# Tuning an antibody against a Pseudomonas response regulator

The starting design is an antibody Fv of 226 residues, a heavy variable domain paired with a light one. It sits against a patch of helices and loops on a response regulator from Pseudomonas, with the heavy chain making most of the contact.

Target sequence: MTDLVPASATSPPNVLIVEDESMIRELLTLYLEDWGACVTAVASADEGRDEILSRNWSLLLSDVQTPGVLNGVDLAWITSQQKPQTRIIVMSGYYEFAGRVLPEGAVFLPKPWPLTRLNEIITGELAKAVKVECTLAK

Starting design: VH: QVQLVQSGAEVKKPGASVKVSCKAFGYTFTRYKIHWVRQAPGQGLEWVGWIFPRNGLTNYAQKFQGRVTMTRDTSISTAYMELSRLRSDDTAVYYCARFDMKYLRFDIWGQGTMVTVSS VL: DIQMTQSPSSVSASVGDRVTIACRASESIKKDLNWYQQRPGKAPQLLIYAADKLQSGVPSRFSGSGSGTDFTLTINSLQPEDFATYYCQQTYKYELTFGGGTKLEIK

Predicted starting complex, target first:
């Protein structure tokens, strides 16, 4: 599959996770690192905003409800406006999502999500993602 | 020029409802939340809630839950706040304010709408 | 809710003076603190956001400082247009809350 980056983009995808539940945040981090991504994980959409504004990302994976003044839907709209190349997955319970509008191209992942569904959606979105340079600490 | 222009002053009796409008000029209305803040005469500022025009979602302060409804019409770049079952202690100036989610600030305020509730 | 306490509630000062206004949060709000000016009969206007960042178009005689729970607005060399009421406001979590205000009056 050809991404928006023209020639041979070989960098691992740069992924931002926003999830306030520490066990789920760790699970998603380990899963995406095993997939081959560079992962930054934060506990709130407010922190996610700081990360979105500070550098470029291949994928944002965000829960809707997080501490602070922003939620994951707010963050999705900020991301689509400020970083239109970033792929967006929003995780939500069905009732939380009712009546919500997401940016064009953003993907909804309903909770609870079985691992097979998580794998399908993340793999599909990463295949579409623009490769963004990440720097691994030694 | 970026500005928010609110509807005119209202005088209401207890038990009535009031609907205040807030029209946005000079920016993309759907990119910013609109918050409502009120100020009773001689008092400080009190947060009422917000609406996000992009999707119509709202968040209300607990004190107003069940009495306030915020809506918008994106075709005319206008937000509305309706407060029902008015009481004398709802007498206040009601402001709309643009919330910049990028920097977490109220950077533009409407001129305010005086709502007086008296029998 | 996060309670925001301003002090003093009022201060008298002369043109040219330096004035300091304090704001205290009931729990840490990091740097999620804004300052507004309200002249009589007018809407509030943003002066400072993120504790210490000057809003575009605000004169440099205004400055903010602090983090955590203790914050300060400083006005150097007061001008006649600075006699107003000043409010702090936290943007750390809902419900958004304001300080009670500090009225700056001409001596």
């Amino acid at each position: 599959m050809t991404d928006l980056v023209p020639a041979s983009a070989t960098s691992p995808p740069n992924v931002l996770i926003v999830e306030d539940e520490s066990m789920i945040r760790e699970l998603l981090t380990l899963y995406l690192e095993d997939w081959g991504a560079c992962v930054t994980a934060v506990a709130s959409a407010d922190e996610g905003r700081d990360e979105i504004l500070s550098r470029n990302w291949s994928l944002l994976l965000s829960d809707v409800q997080t501490p602070g003044v922003l939620n994951g839907v707010d963050l999705a709209w900020i991301t689509s406006q400020q970083k239109p190349q970033t792929r967006i997955i929003v995780m939500s319970g069905y009732y939380e999502f009712a009546g919500r509008v997401l940016p064009e191209g953003a993907v909804f992942l309903p909770k609870p999500w079985p691992l097979t569904r998580l794998n399908e959606i993340i793999t599909g979105e990463l295949a579409k993602a623009v490769k963004v340079e990440c720097t691994l600490a030694k | 020029q970026v500005q928010l222009v609110q509807s005119g002053a209202e005088v209401k009796k207890p038990g009535a409802s009031v609907k205040v409008s807030c029209k946005a000029f000079g920016y993309t209305f759907t990119r910013y939340k609109i918050h409502w803040v009120r100020q009773a005469p001689g008092q400080g500022l009190e947060w009422v809630g917000w609406i996000f025009p992009r999707n119509g979602l709202t968040n209300y302060a607990q004190k107003f839950q069940g009495r306030v409804t915020m809506t918008r019409d994106t075709s005319i770049s206008t937000a509305y706040m309706e407060l029902s079952r008015l009481r004398s202690d709802d007498t206040a100036v009601y402001y709309c304010a643009r919330f910049d989610m990028k920097y977490l600030r109220f950077d533009i305020w409407g001129q305010g709408t005086m709502v007086t509730v008296s029998s | 809710d996060i309670q925001m306490t301003q002090s003093p509630s009022s201060v008298s000062a002369s043109v040219g003076d330096r004035v300091t206004i304090a704001c205290r949060a009931s729990e840490s709000i990091k740097k999620d603190l804004n300052w507004y000016q309200q002249r009589p009969g007018k809407a509030p206007q943003l002066l400072i956001y993120a504790a210490d960042k000057l809003q575009s178009g605000v004169p440099s005689r205004f400055s903010g400082s602090g983090s955590g729970t203790d914050f300060t607005l400083t006005i150097n060399s007061l001008q006649p247009e600075d006699f107003a009421t000043y409010y702090c406001q936290q943007t750390y979590k809902y419900e958004l809350t304001f300080g009670g205000g500090t009225k700056l009056e001409i001596k």

Every structure and every effect on binding described here is a computed estimate, presumably reasonable but never measured. Antibody residues carry H: for heavy or L: for light, and target residues have no prefix. Numbering runs sequentially along each chain and follows no antibody scheme.

In CDR-H1, H:R31 rests against Q81 and H:K33 forms a salt bridge with D74. CDR-H2 puts H:F52 and H:R54 on W77, H:N55 on V101 and H:L57 on R100. In CDR-H3, H:M101 nestles against L70, D74 and I78, H:K102 reaches L53 and Q82, and H:L104 lies across R49, V69 and L70. The light chain adds L:Y94 from CDR-L3, which meets V69.

Each mutant is made from the best design so far, called the template, and is compared with it.

## CDR-L3 and the loop around V69

Next to the template, the L:Y94T mutant is predicted to bind the target far worse. The tyrosine leans on V69 and hydrogen bonds to its backbone, whereas with threonine the antibody cannot be placed reliably on the target. Threonine still has a hydroxyl, but it probably lacks the reach and broad surface that the ring offers this loop.

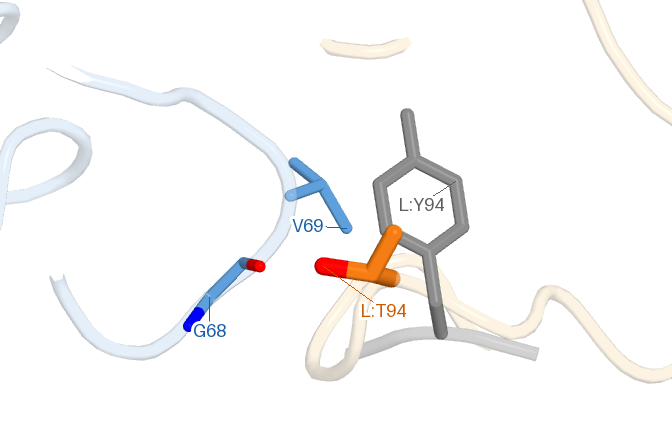
L:Y94T laid onto the template's pose near G68 and V69, with the old side chain in gray, the new one in orange and target residues in blue. Only one of the repeated predictions is pictured each time, with dashes for its possible hydrogen bonds; the text counts only contacts that most of the models share.

## CDR-H3 against the helices

The prediction for H:M101A places it far below the template. Methionine stretches along L70, D74 and I78, and its flexible, nonpolar chain is a natural partner for leucine and isoleucine. The alanine mutant yields no trustworthy complex to inspect, but a lone methyl group would presumably leave much of that space empty.

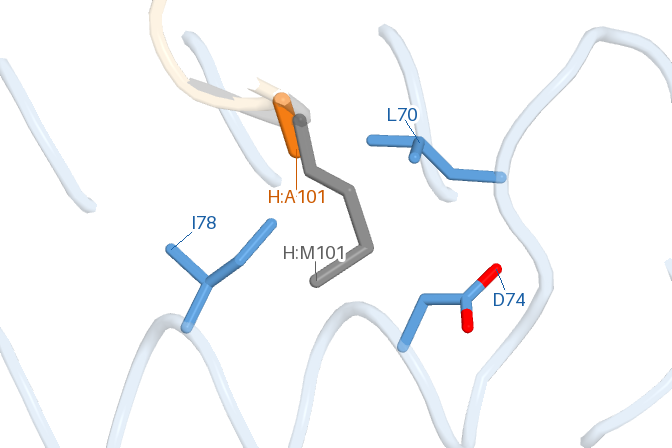
H:M101A overlaid on the template's pose, with L70, D74 and I78.

Introduce H:M101N and what you get is a steep decline in predicted binding. Again the antibody's position becomes uncertain. Asparagine is larger than alanine, but it brings a polar amide to a largely greasy spot. Together, the two mutants suggest that this position needs both length and nonpolar character, and the methionine stays.

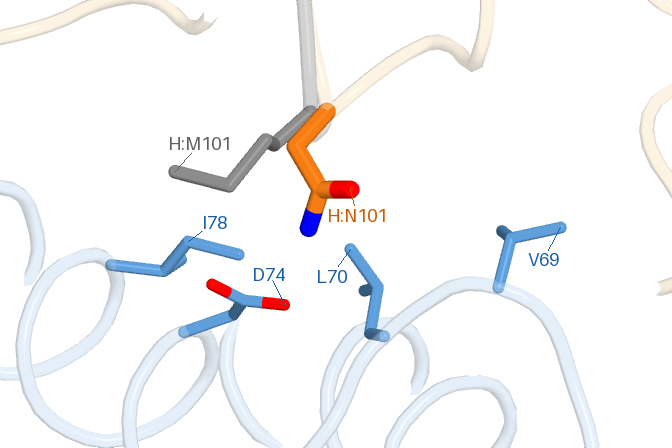
H:M101N overlaid on the template's pose, among V69, L70, D74 and I78.

Consider H:K102A. Relative to the template, its computed affinity is raised. The lysine lies against L53 and Q82 and hydrogen bonds to the latter. Alanine gives up those contacts, but its backbone now hydrogen bonds to R49, and neighboring H:Y103 settles onto L53. Removing a long, positive side chain near R49 may let the loop seat more comfortably. H:K102A joins the template.

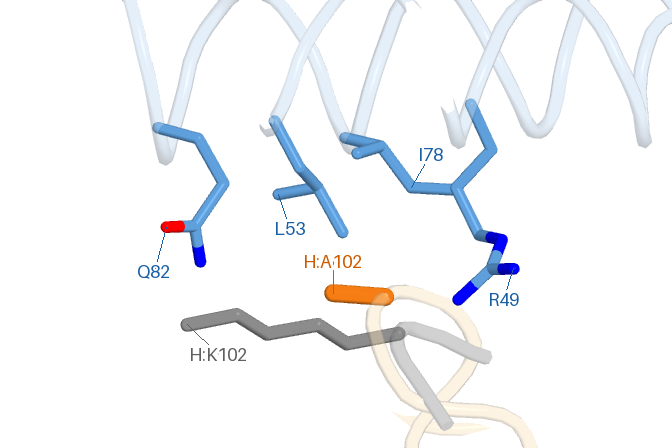
H:K102A with R49, L53, I78 and Q82.

## CDR-H2 at W77

Next comes H:R54V, whose modelled binding is far stronger than the template's. Arginine touches W77, while valine touches both W77 and V101. Farther away, H:A102 picks up Q82 and H:L104 loses V69.

A compact hydrophobic side chain plausibly suits a tryptophan and a valine better than a long, charged one does. The change also removes a positive charge from the loop facing R100, which may help. H:R54V is carried forward.

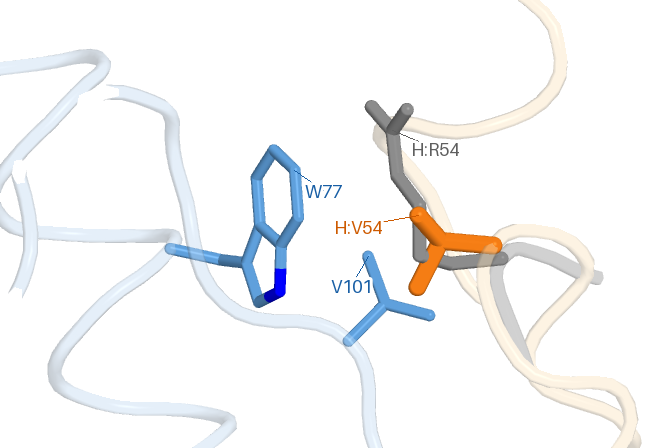
H:R54V beside W77 and V101.

## CDR-L3, CDR-H3 and their neighbors

The L:Y94R change compromises predicted affinity. Arginine hydrogen bonds to the backbone at T66 and G68, replacing the tyrosine's packing and hydrogen bond at V69, and H:F99 comes into contact with V69. The new bonds apparently do not repay the loss of the ring. As with threonine, the likely lesson is that V69 prefers an aromatic partner here.

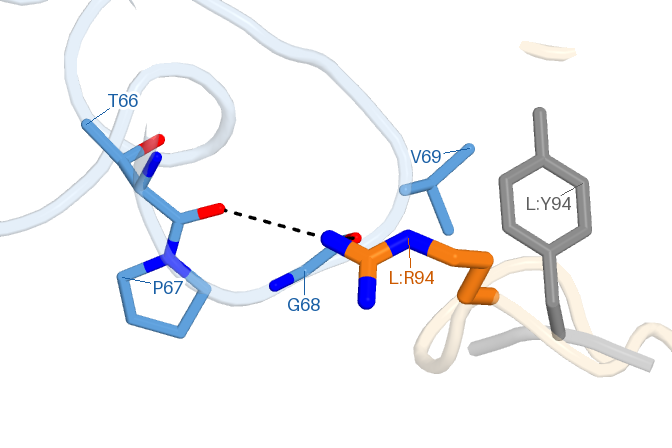
L:Y94R along T66, P67, G68 and V69.

Compared with the template, the H:Y103D mutant is expected to bind worse. The tyrosine covers L53, whereas aspartate only grazes R49, and H:A102 loses touch with Q82. An acid near an arginine can look attractive, but no salt bridge forms in the model. The mutant seems to surrender nonpolar contact for very little.

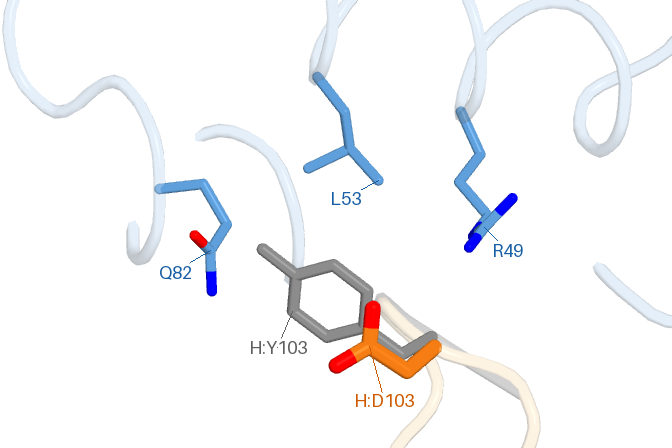
H:Y103D with R49, L53 and Q82.

Modelling H:K33E, H:Y103D and L:T91I together puts the mutant far below the template, with no dependable placement on the target. In the template, H:K33 pairs with D74, H:Y103 rests on L53 and L:T91 just brushes V69. Glutamate would face D74 with a like charge, making H:K33E a natural suspect. However, H:Y103D is already unfavorable alone, and the blame cannot be divided among the three.

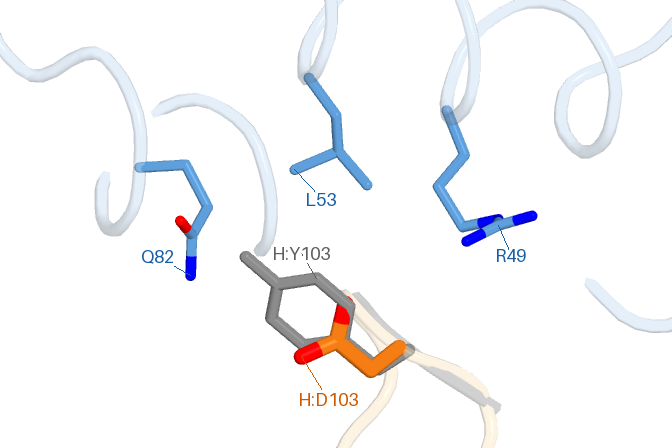
H:Y103D from the triple mutant, laid onto the template's pose near R49, L53 and Q82.

## CDR-H2 at R100 and CDR-H1 at Q81

Make the H:N55D change and the result is an improvement in predicted binding. In the current template, the asparagine lies against both R100 and V101. Aspartate has nearly the same shape, keeps both contacts and adds a salt bridge to R100. Unlike the acid at H:103, this one finds a charged partner without sacrificing packing, which probably explains the gain. H:N55D enters the template.

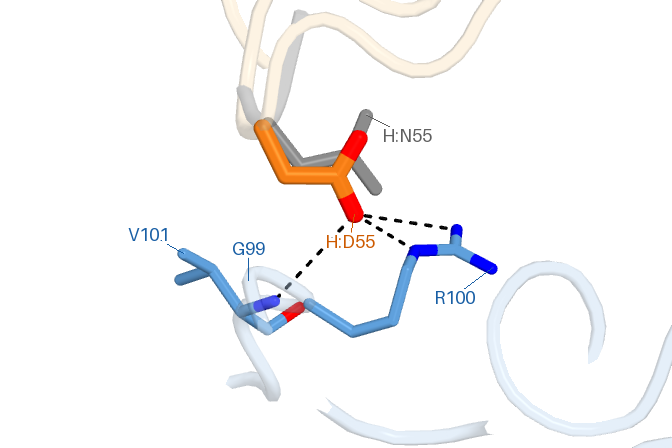
H:N55D next to G99, R100 and V101.

Take H:R31N. Its computed affinity is neither appreciably raised nor lowered. Asparagine rests against Q81 just as arginine does, so that contact appears to need neither a positive charge nor the arginine's full length. The template keeps H:R31.

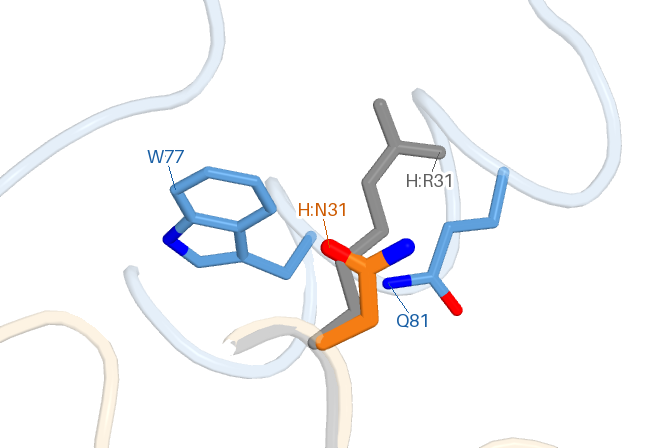
H:R31N with W77 and Q81.

## The surface from L53 to V69

For the mutant combining H:Y103V, L:Y92W and L:Y94F, predicted binding is weaker than the template's. Valine at H:103 leaves L53 and only skims R49. Tryptophan at L:92 stays at the fringe of D46 and V69, like the tyrosine before it. Phenylalanine at L:94 keeps a ring on V69 but has no hydroxyl for the backbone hydrogen bond. Either lost contact could contribute, and this mutant cannot separate them.

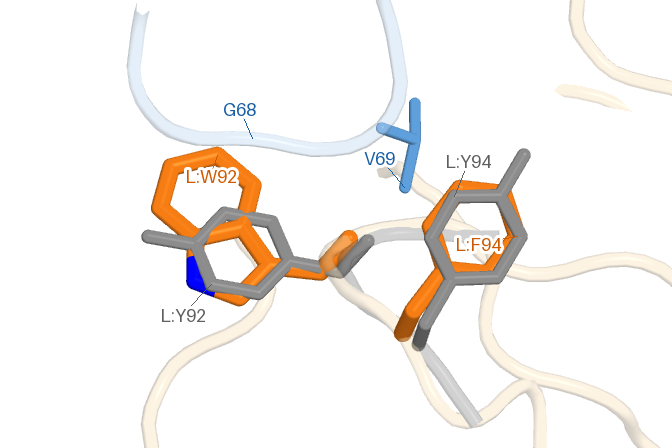
L:Y94F and L:Y92W near G68 and V69.

Combining H:A102V, H:L104I and L:Y94F leaves expected affinity about where it is. Valine at H:102 retains the backbone hydrogen bond to R49 and the contact with Q82, and adds L53 and I78, while H:Y103 lets go of L53. Isoleucine at H:104 stays on L70 and trades R49 for V69. L:F94 again touches V69 without the hydrogen bond.

Gains and losses may cancel, or each may be small. Phenylalanine at L:94 is tolerated in this company, but none of the three changes is kept.

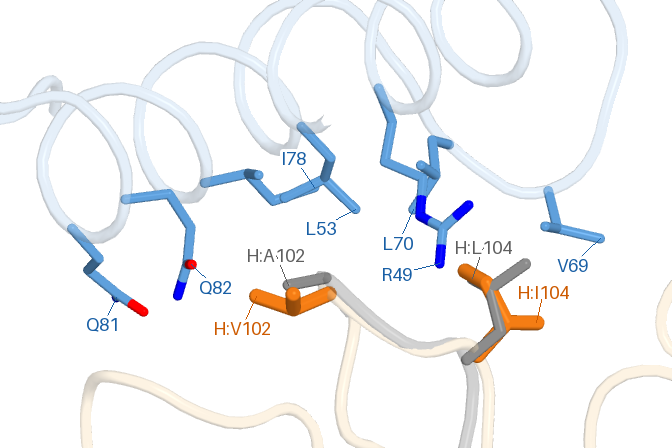
H:A102V and H:L104I among R49, L53, V69, L70, I78, Q81 and Q82.

Set beside the template, L:Y92F is predicted to bind about equally well. Tyrosine makes only glancing contact with D46 and V69, and phenylalanine does the same while also brushing G68. The hydroxyl seems to do little at this edge of the interface, and the template is unchanged.

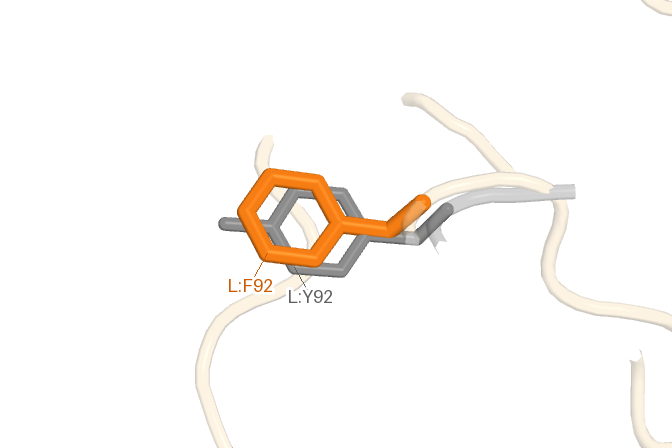
L:Y92F, with no target residue close enough to be drawn.

## Around D74 and D46

The computed result for H:K33F lands far below the template. Phenylalanine cannot reproduce the lysine's salt bridge to D74, and no convincing bound arrangement emerges. A bulky neutral ring would probably leave the acid without its partner and might crowd the site. This single change also strengthens the suspicion about H:K33E in the earlier triple mutant.

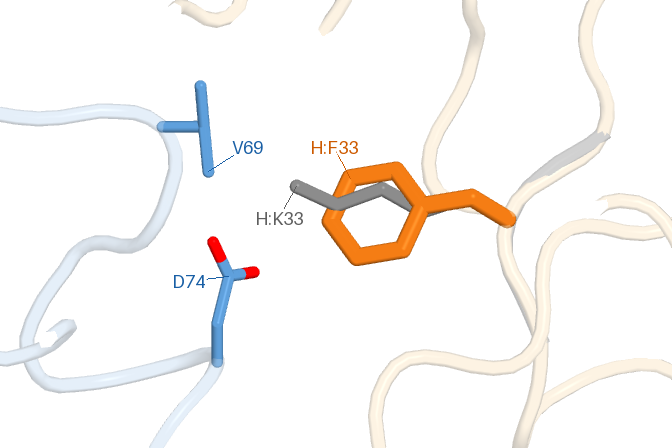
H:K33F overlaid on the template's pose, with V69 and D74.

Bring in H:R31I, H:L57A and H:L104Y together and you get an improvement in modelled binding. Isoleucine at H:31 keeps Q81 and also meets W77. Alanine at H:57 still touches R100 despite its smaller size. Tyrosine at H:104 holds on to R49 and L70, adds V69 and hydrogen bonds to D46. Meanwhile, L:Y94 loses its hydrogen bond to the V69 backbone.

Tyrosine looks well suited to a nonpolar patch bordered by an acid, and isoleucine to the surface of a tryptophan, but no change is tested alone, so the credit belongs to the set. All three pass into the template.

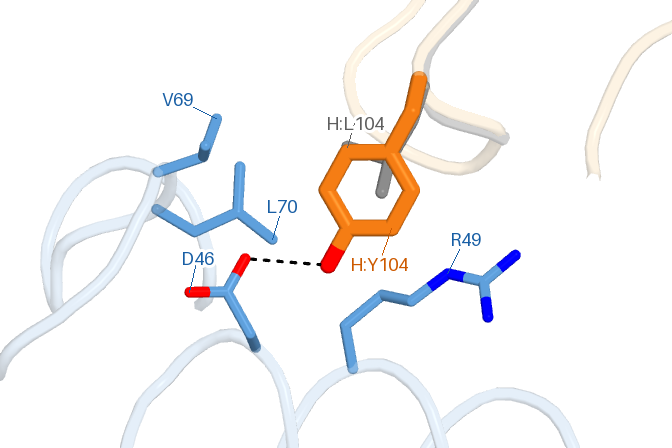
H:L104Y with D46, R49, V69 and L70.

## The CDR-L3 edge near G68

Now consider L:Y92V, whose predicted affinity is roughly level with the template's. Tyrosine and valine both sit just within reach of G68 and V69, and in the mutant H:F99 gains a contact with V69. Even the ring appears dispensable at this position. With no clear gain, L:Y92 stays.

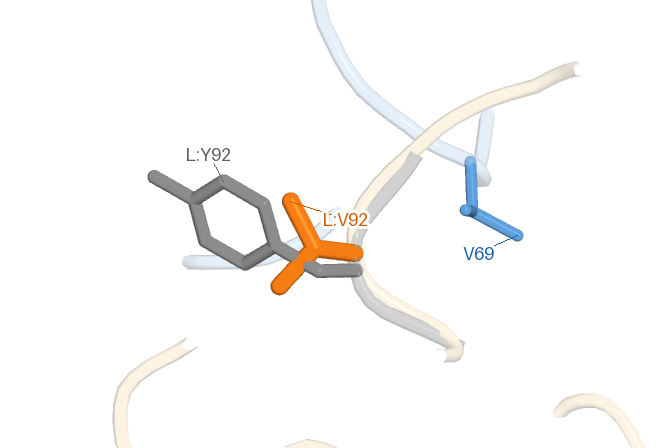
L:Y92V near V69.

## What this target wants from a binder

The best design overall carries H:R31I, H:R54V, H:N55D, H:L57A, H:K102A and H:L104Y, with the light chain unchanged. It is predicted to bind far better than the starting design, and its interface is modelled with confidence.

Final design: VH: QVQLVQSGAEVKKPGASVKVSCKAFGYTFTIYKIHWVRQAPGQGLEWVGWIFPVDGATNYAQKFQGRVTMTRDTSISTAYMELSRLRSDDTAVYYCARFDMAYYRFDIWGQGTMVTVSS VL: DIQMTQSPSSVSASVGDRVTIACRASESIKKDLNWYQQRPGKAPQLLIYAADKLQSGVPSRFSGSGSGTDFTLTINSLQPEDFATYYCQQTYKYELTFGGGTKLEIK

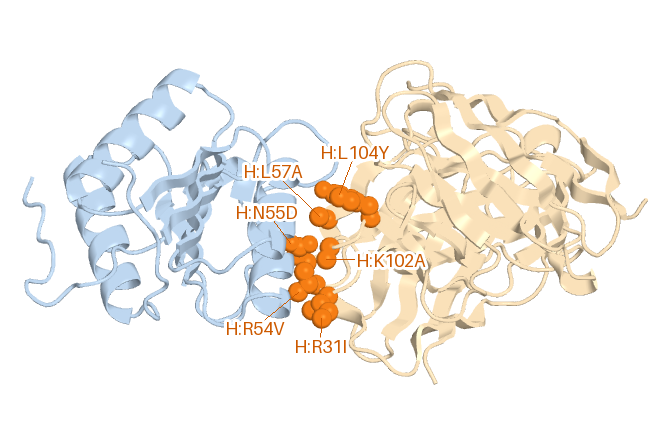
The whole final complex, with the target in pale blue, the binder in pale orange and the side chains that differ from the start as orange spheres.

The predictions favor keeping three anchors: a long nonpolar side chain at H:101 against L70 and I78, a lysine at H:33 opposite D74, and an aromatic ring at L:94 on V69. That ring seems to matter more than its hydrogen bond, which the best design does without.

Around those anchors, they favor hydrophobic cover for W77, supplied by H:I31, H:F52 and H:V54, with the valine giving the largest gain from a single change. Aspartate suits H:55, where it pairs with R100 and, in the final model, also hydrogen bonds to the V101 backbone. In CDR-H3, the preferred arrangement is a small residue at H:102 with its backbone bonded to R49, a tyrosine at H:103 on L53 and, on the evidence of a combined mutant, a tyrosine at H:104 reaching D46. L:92 accepts phenylalanine or valine with little effect.

The predictions argue against short or polar replacements at H:101, losing the positive charge at H:33, and trading the ring at L:94 for threonine or arginine. They also disfavor the long, positive side chains at H:54 and H:102, and an acid at H:103. On this surface, charge appears to pay where it meets an opposite charge directly, and elsewhere close nonpolar contact is the better bet.